Designing a minibinder for a Chitinophaga DUF5017 domain-containing protein

Target sequence: MKTVLIILSILTMTVSCKKEPKLDTPDFNLTASSVTFEAGKEGQFDFEGTAGIISFYSGETGFEYAPPGTAGSVNKSVTVKGYSDARPTKFTYTYAAKGTYKAFFVAKNVNIYAGKEVVRAITVTVTD

Starting binder sequence: YSDDDIEDFMYEYAPDLSEEDRDEFESLFRRSLRRNFEPDDVSLSDVEDMFKEFYREFREFKAA

Predicted complex (target, then binder):
Amino acid sequence: MKTVLIILSILTMTVSCKKEPKLDTPDFNLTASSVTFEAGKEGQFDFEGTAGIISFYSGETGFEYAPPGTAGSVNKSVTVKGYSDARPTKFTYTYAAKGTYKAFFVAKNVNIYAGKEVVRAITVTVTD
Amino acid sequence: YSDDDIEDFMYEYAPDLSEEDRDEFESLFRRSLRRNFEPDDVSLSDVEDMFKEFYREFREFKAA
């Protein structure tokens, strides 16, 4: 009898538990799939939407995006937008060397229980 | 950021929680940061702002 009552109490608690706060997938998009910049000069990326935090990986050596769960990652990002309500529409960055880079913007929404992200790729061609 | 920064935020922004609720919130907050970010991905200012927002969410959850 006590075991049945304990099981029922546990089930009642789980049924009456509050739902966790909703966390939306970031609505963040780049306006282009590729861009061309001049080496040593400030280039601009344009985007729509926003997220809680947005980071940029240029695709240069040491600044390459690795998918979540990759052990030992030491790649660096550049902050596009810190944690705020800001809605920037552009981000500027200077590539030093000519080449072709696979750059990534990583947009994250977070709360105390969860995180959701989108990853947006863009090909950057840097000319002399 | 450091562990000391998070303790300072607990004192400044969450002084009125019971000991049990303080331990719960602190554990959840530290776990959220570790799950979602590499240590260098967020500034101290970002952590502070997240602390304030997550604390508000925690209180709303407890009050509902």

The binder's second and third helices, and the loop between them, lie against a site built from target strands and loops. The site offers nonpolar side chains in I53, V110 and I112, aromatic rings in Y83 and Y113, and positive charges in K18 and K108. All structures and binding effects here come from computation, not measurement. Each design is made from the current lead, initially the starting binder, and compared with it.

Problem: What is the predicted binding consequence of F to V at position 29?

Solution: Improvement. Both residues only graze target I112 from helix 2, while binder D41 gains hydrogen bonds to target Y57 and S77. The smaller side chain may let the binder settle differently, though the local contacts do not explain the gain. This design becomes the current lead.

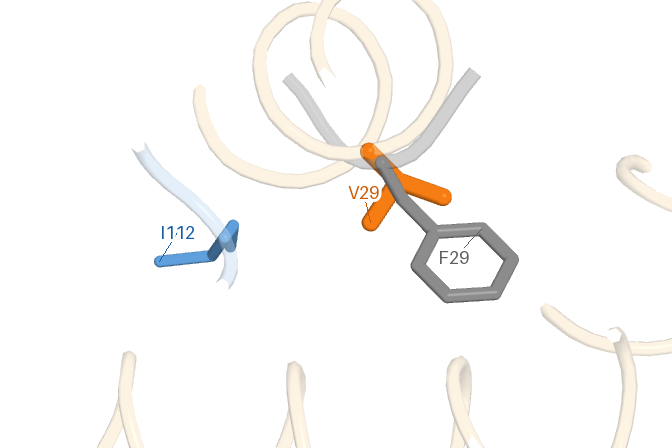
F to V at position 29 beside target I112, with the old side chain gray, the new one orange and target residues blue. In every panel, a dashed line is a polar contact in that particular model; the description keeps to bonds found in a majority of the models.

Problem: Would you expect A to Q at position 64 to loosen the binder's hold?

Solution: No, it is predicted to tighten it. At the binder's tail, alanine hardly reaches target K18. Glutamine packs against K18 and hydrogen-bonds to the backbone of target K19, so its length and amide probably help secure this end. The mutation is kept.

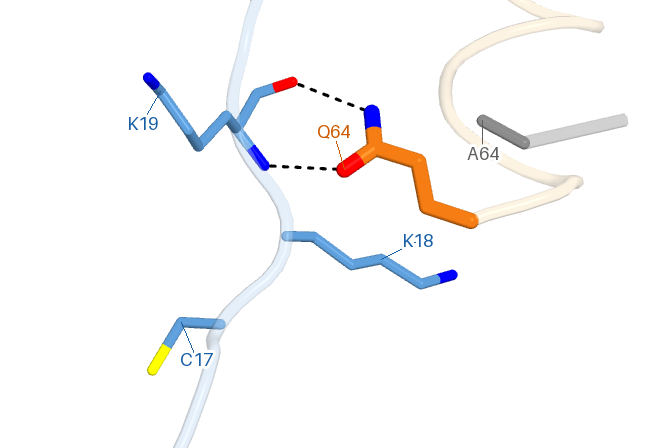
A to Q at position 64, with target C17, K18 and K19.

Problem: Does S to M at position 32 strengthen, weaken or preserve binding?

Solution: It weakens it, by this prediction. The helix 2 serine hydrogen-bonds to the backbone of target N111 and rests against I112. Methionine keeps the I112 contact and adds target V110, but lacks the hydroxyl for that bond, a loss the extra packing apparently cannot repay. The current lead stays.

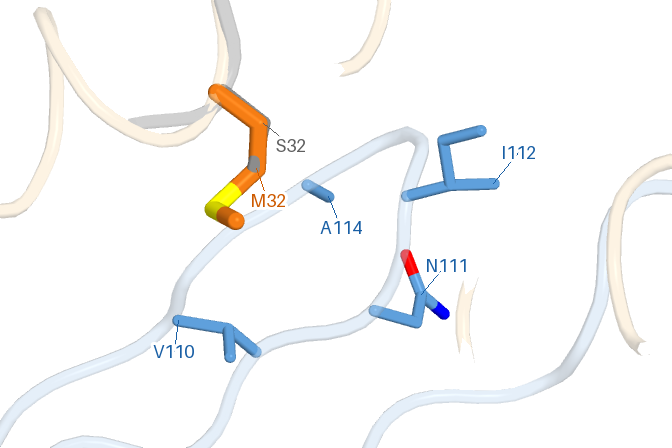
S to M at position 32, with target V110, N111 and I112.

Problem: What does M to Q at position 50 do to the interaction?

Solution: It loosens the modelled interaction. From helix 3, methionine lies against target I53 and Y83, whereas glutamine keeps only Y83. Binder F37 also loses target V110, and binder D46 comes near the like charge of target D85. A polar amide probably suits this greasy patch poorly, and methionine stays.

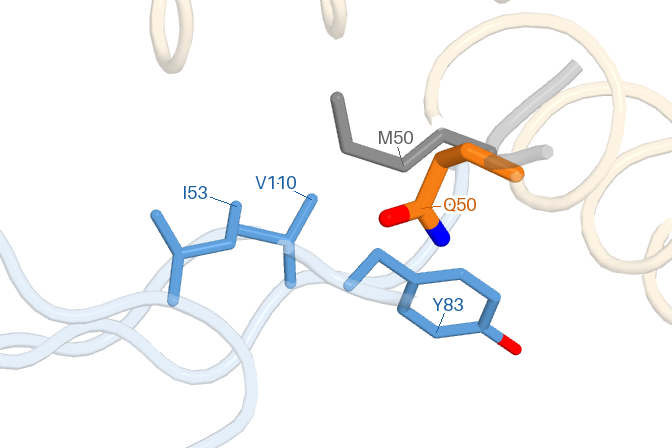
M to Q at position 50, with target I53, Y83 and V110.

Problem: What verdict describes the predicted effect on binding of F to L at position 25?

Solution: None. Leucine in helix 2 only brushes target I112, where phenylalanine packs against it. Binder V29 and F58 now meet I112, which may compensate. The current lead is unchanged.

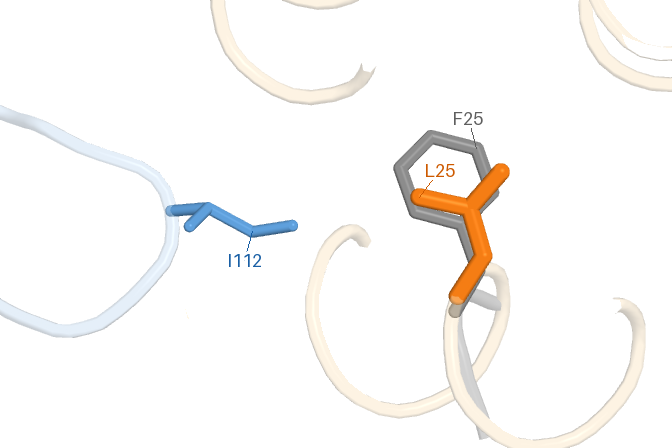
F to L at position 25, with target I112.

Problem: Would F to S at position 54, together with F to D at position 61, loosen the hold?

Solution: Yes, the predicted hold is far looser. In helix 3, F54 covers target V110, N111 and I112, but serine reaches only I112. F61 lies against target K18, K19, E20 and Y113, but aspartate keeps only Y113, with a new hydrogen bond. Lost aromatic packing is the likely cost, though the pair does not show each mutation's share. Neither is kept.

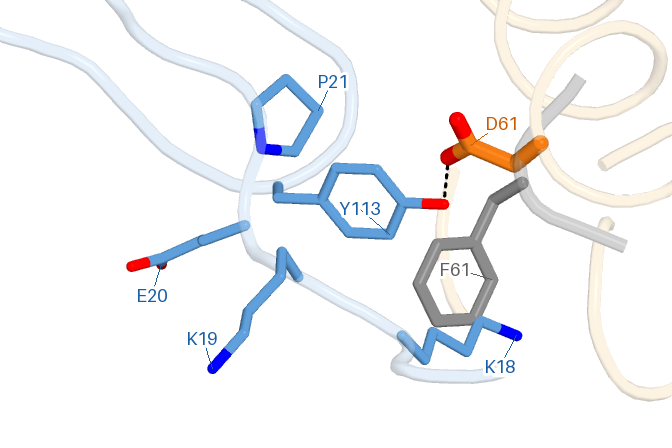
F to D at position 61, with target K18, K19, E20 and Y113.

Problem: What is your best estimate for binding with E to H at position 38 and D to E at position 41?

Solution: It strengthens, by this prediction. Both sit in the loop between helices 2 and 3. E38 has no stable target contact, while histidine hydrogen-bonds to the backbone of target A66 and packs against P68. At position 41, aspartate's bonds to target Y57 and S77 give way to glutamate's packing on S55 and salt bridge with K108, plausibly through its longer reach. Either or both could be responsible, and both enter the current lead.

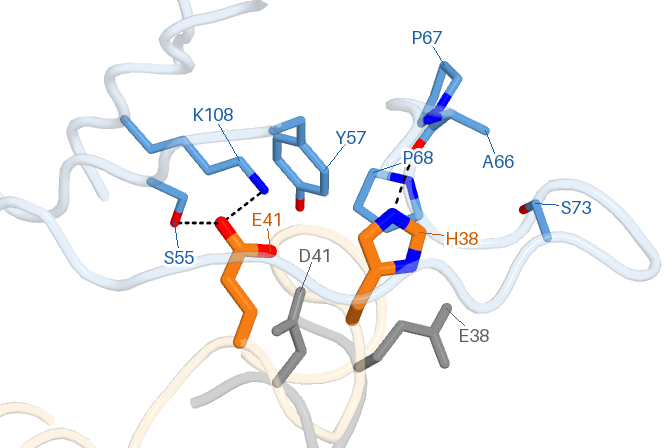
E to H at position 38 and D to E at position 41, with target S55, Y57, A66, P68 and K108.

Problem: What do S to M at position 32 and F to E at position 61 together do to the interaction?

Solution: They are predicted to loosen it greatly. Methionine again trades the bond to target N111 for packing on V110. Glutamate hydrogen-bonds to target Y113 but gives up the ring's contacts with K18, K19 and E20, and binder Q64 loses its bond to K19. Both mutations may contribute, and neither is carried forward.

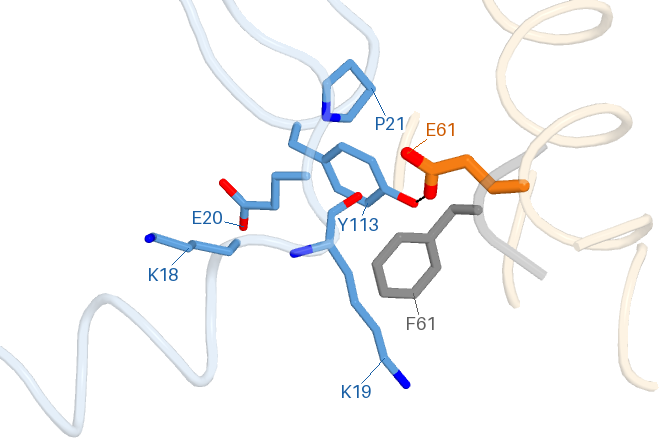
F to E at position 61, with target K18, K19, E20 and Y113.

Problem: What binding change is predicted for F to Y at position 61?

Solution: None. Tyrosine preserves the packing on target K18, K19, E20 and Y113, and the backbone of binder K62 gains a hydrogen bond to K18. The ring seems to be what counts, with the hydroxyl tolerated. Phenylalanine stays.

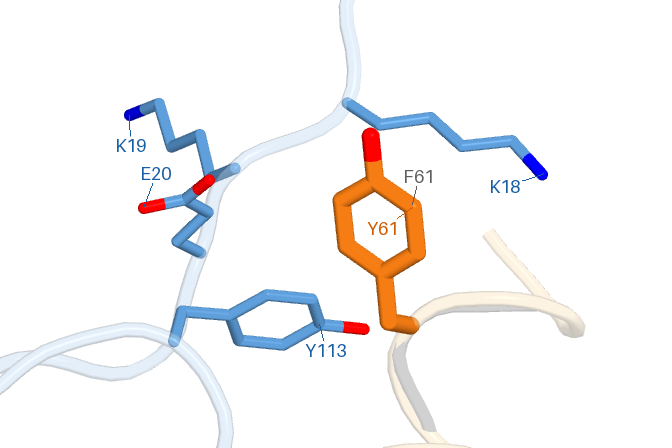
F to Y at position 61, with target K18, K19, E20 and Y113.

Problem: Would you expect F to H at position 25 to loosen the hold?

Solution: No, the computed hold is about the same. Like leucine, histidine largely lets go of target I112 while binder V29 and F58 take up contact with it. Some polarity appears acceptable here, but the current lead stands.

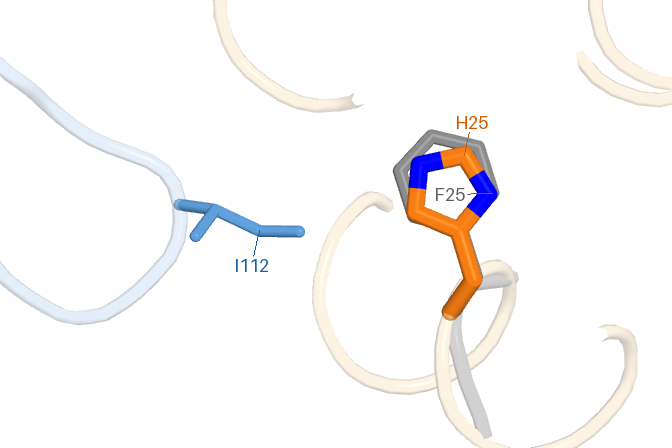
F to H at position 25, with target I112.

Problem: Does F to E at position 61, by itself, strengthen, weaken or preserve binding?

Solution: It weakens it, by this prediction. Packing on target K18, K19 and E20 disappears again, along with the bond from binder Q64 to K19. A hydrogen bond to target Y113 seems a poor substitute for a broad ring. The decline is smaller than when methionine at position 32 accompanies it, suggesting that both hurt in that pair. The mutation is dropped.

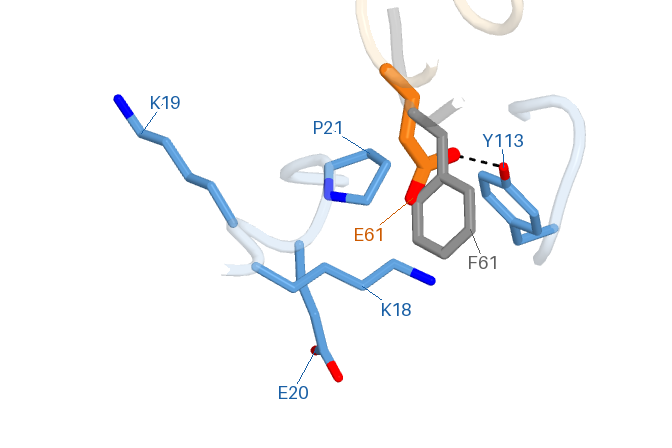
F to E at position 61, with target K18, K19, E20 and Y113.

Problem: What does F to Y at position 58 do to the interaction?

Solution: Nothing notable; the modelled interaction holds. Either ring only skims target I112 and Y113 from helix 3, so the hydroxyl probably has little to gain or disturb. The current lead stays.

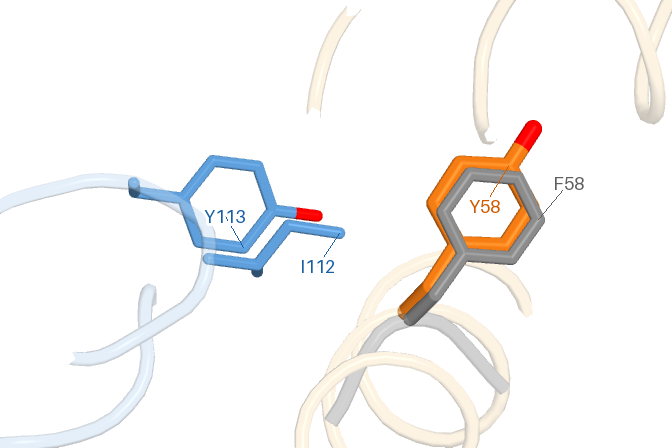
F to Y at position 58, with target I112 and Y113.

Problem: What is the predicted binding consequence of F to K at position 25?

Solution: Decline, and a large one. Lysine hardly meets target I112, but that is also true of leucine and histidine. This time binder L28 loses target Y113, and binder E57 loses its contacts with target N111 and I112. A full positive charge may unsettle this nonpolar region in a way the mostly uncharged replacements do not. Lysine is not kept.

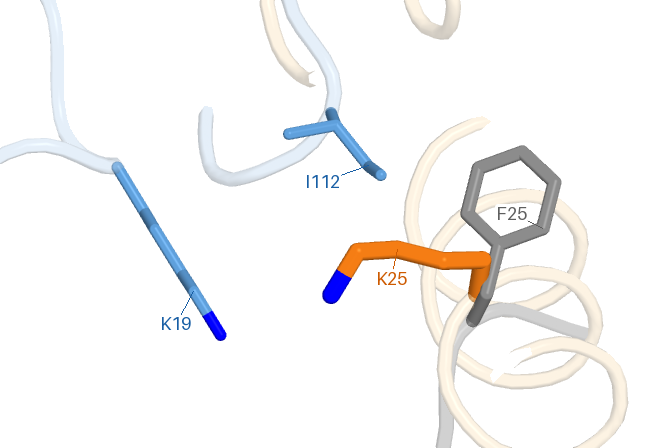
F to K at position 25, with target K19 and I112.

Problem: Would Q to W at position 64 loosen the hold?

Solution: Yes, it is predicted to loosen sharply. Tryptophan rests on target S16, abandoning glutamine's packing on K18 and bond to the K19 backbone. The bulky ring probably cannot fit where the slender amide does. Glutamine remains.

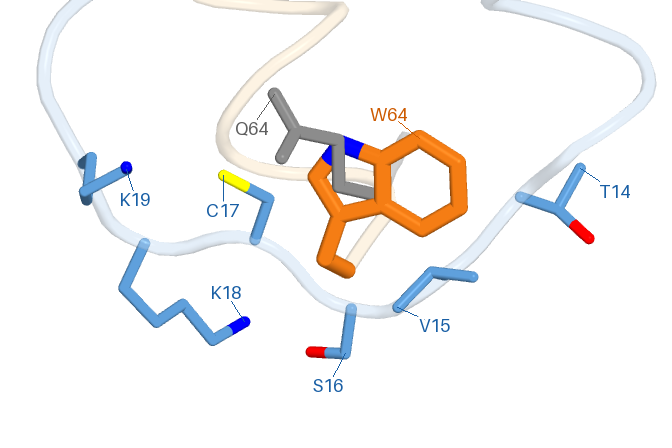
Q to W at position 64, with target S16, K18 and K19.

Problem: What is your best estimate for binding with L to P at position 28 and E to R at position 41?

Solution: It weakens greatly, by this prediction. Proline retains leucine's contacts with target I112 and Y113, but may distort helix 2. Arginine reverses the charge at position 41, losing target S55 and the K108 salt bridge and bonding to the backbone of target N75 instead. Binder H38 also loses target A66 and P68. The causes cannot be separated, and both mutations are discarded.

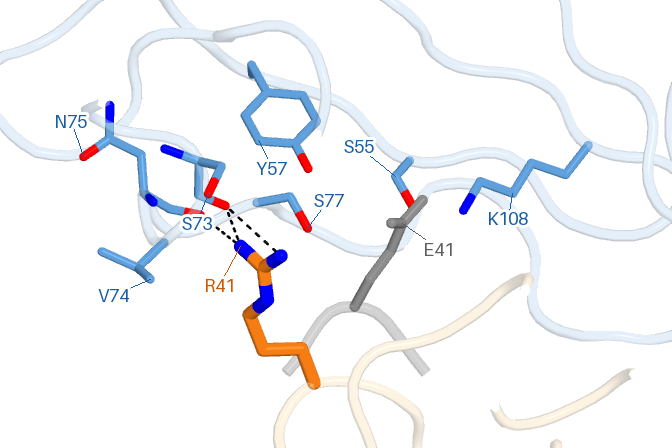
E to R at position 41, with target S55, N75 and K108.

Problem: What does E to P at position 57 do to the interaction?

Solution: It loosens the modelled interaction severely. Glutamate packs against target P21 and N111 and hydrogen-bonds to the I112 backbone, while proline only grazes P21. Proline also lacks the backbone NH that helps hold a helix together, so it may bend helix 3. The current lead stays.

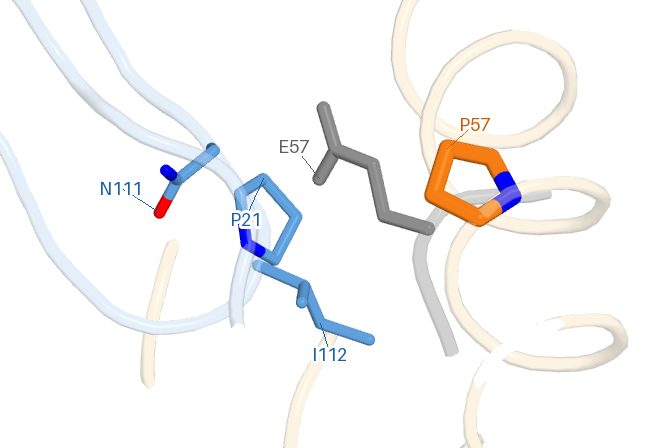
E to P at position 57, with target P21, N111 and I112.

The best design overall carries F to V at position 29, E to H at position 38, D to E at position 41 and A to Q at position 64. It is predicted to bind far better than the start, with a confidently modelled interface.

Final binder sequence: YSDDDIEDFMYEYAPDLSEEDRDEFESLVRRSLRRNFHPDEVSLSDVEDMFKEFYREFREFKAQ

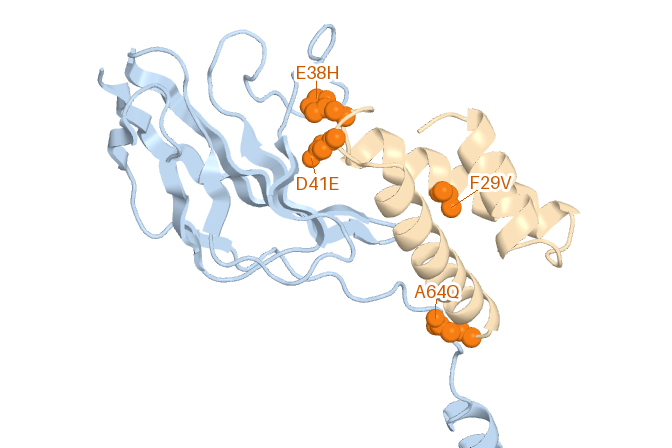
The final complex, with the target pale blue, the binder pale orange and the side chains that differ from the start as orange spheres.

The predictions favor nonpolar cover for target I53, Y83, V110 and I112, supplied by binder L28, F37, M50 and F54, although only position 50 among these is changed alone. They favor an aromatic ring at binder position 61, against target K18 to E20 and Y113, and valine over phenylalanine at position 29.

Around this packing, the predictions favor polar side chains that reach the target backbone: binder S32 to N111, E57 to I112 and Q64 to K19. In the connecting loop they favor binder H38 and E41 as a pair, meeting target A66, P68 and K108. Binder position 25 tolerates leucine or histidine, and positions 58 and 61 tolerate tyrosine. The changes to avoid, by these predictions, are lysine at 25, methionine at 32, glutamine at 50, an acid at 61, tryptophan at 64 and proline at 57, with proline at 28, arginine at 41 and serine at 54 suspect from their paired designs.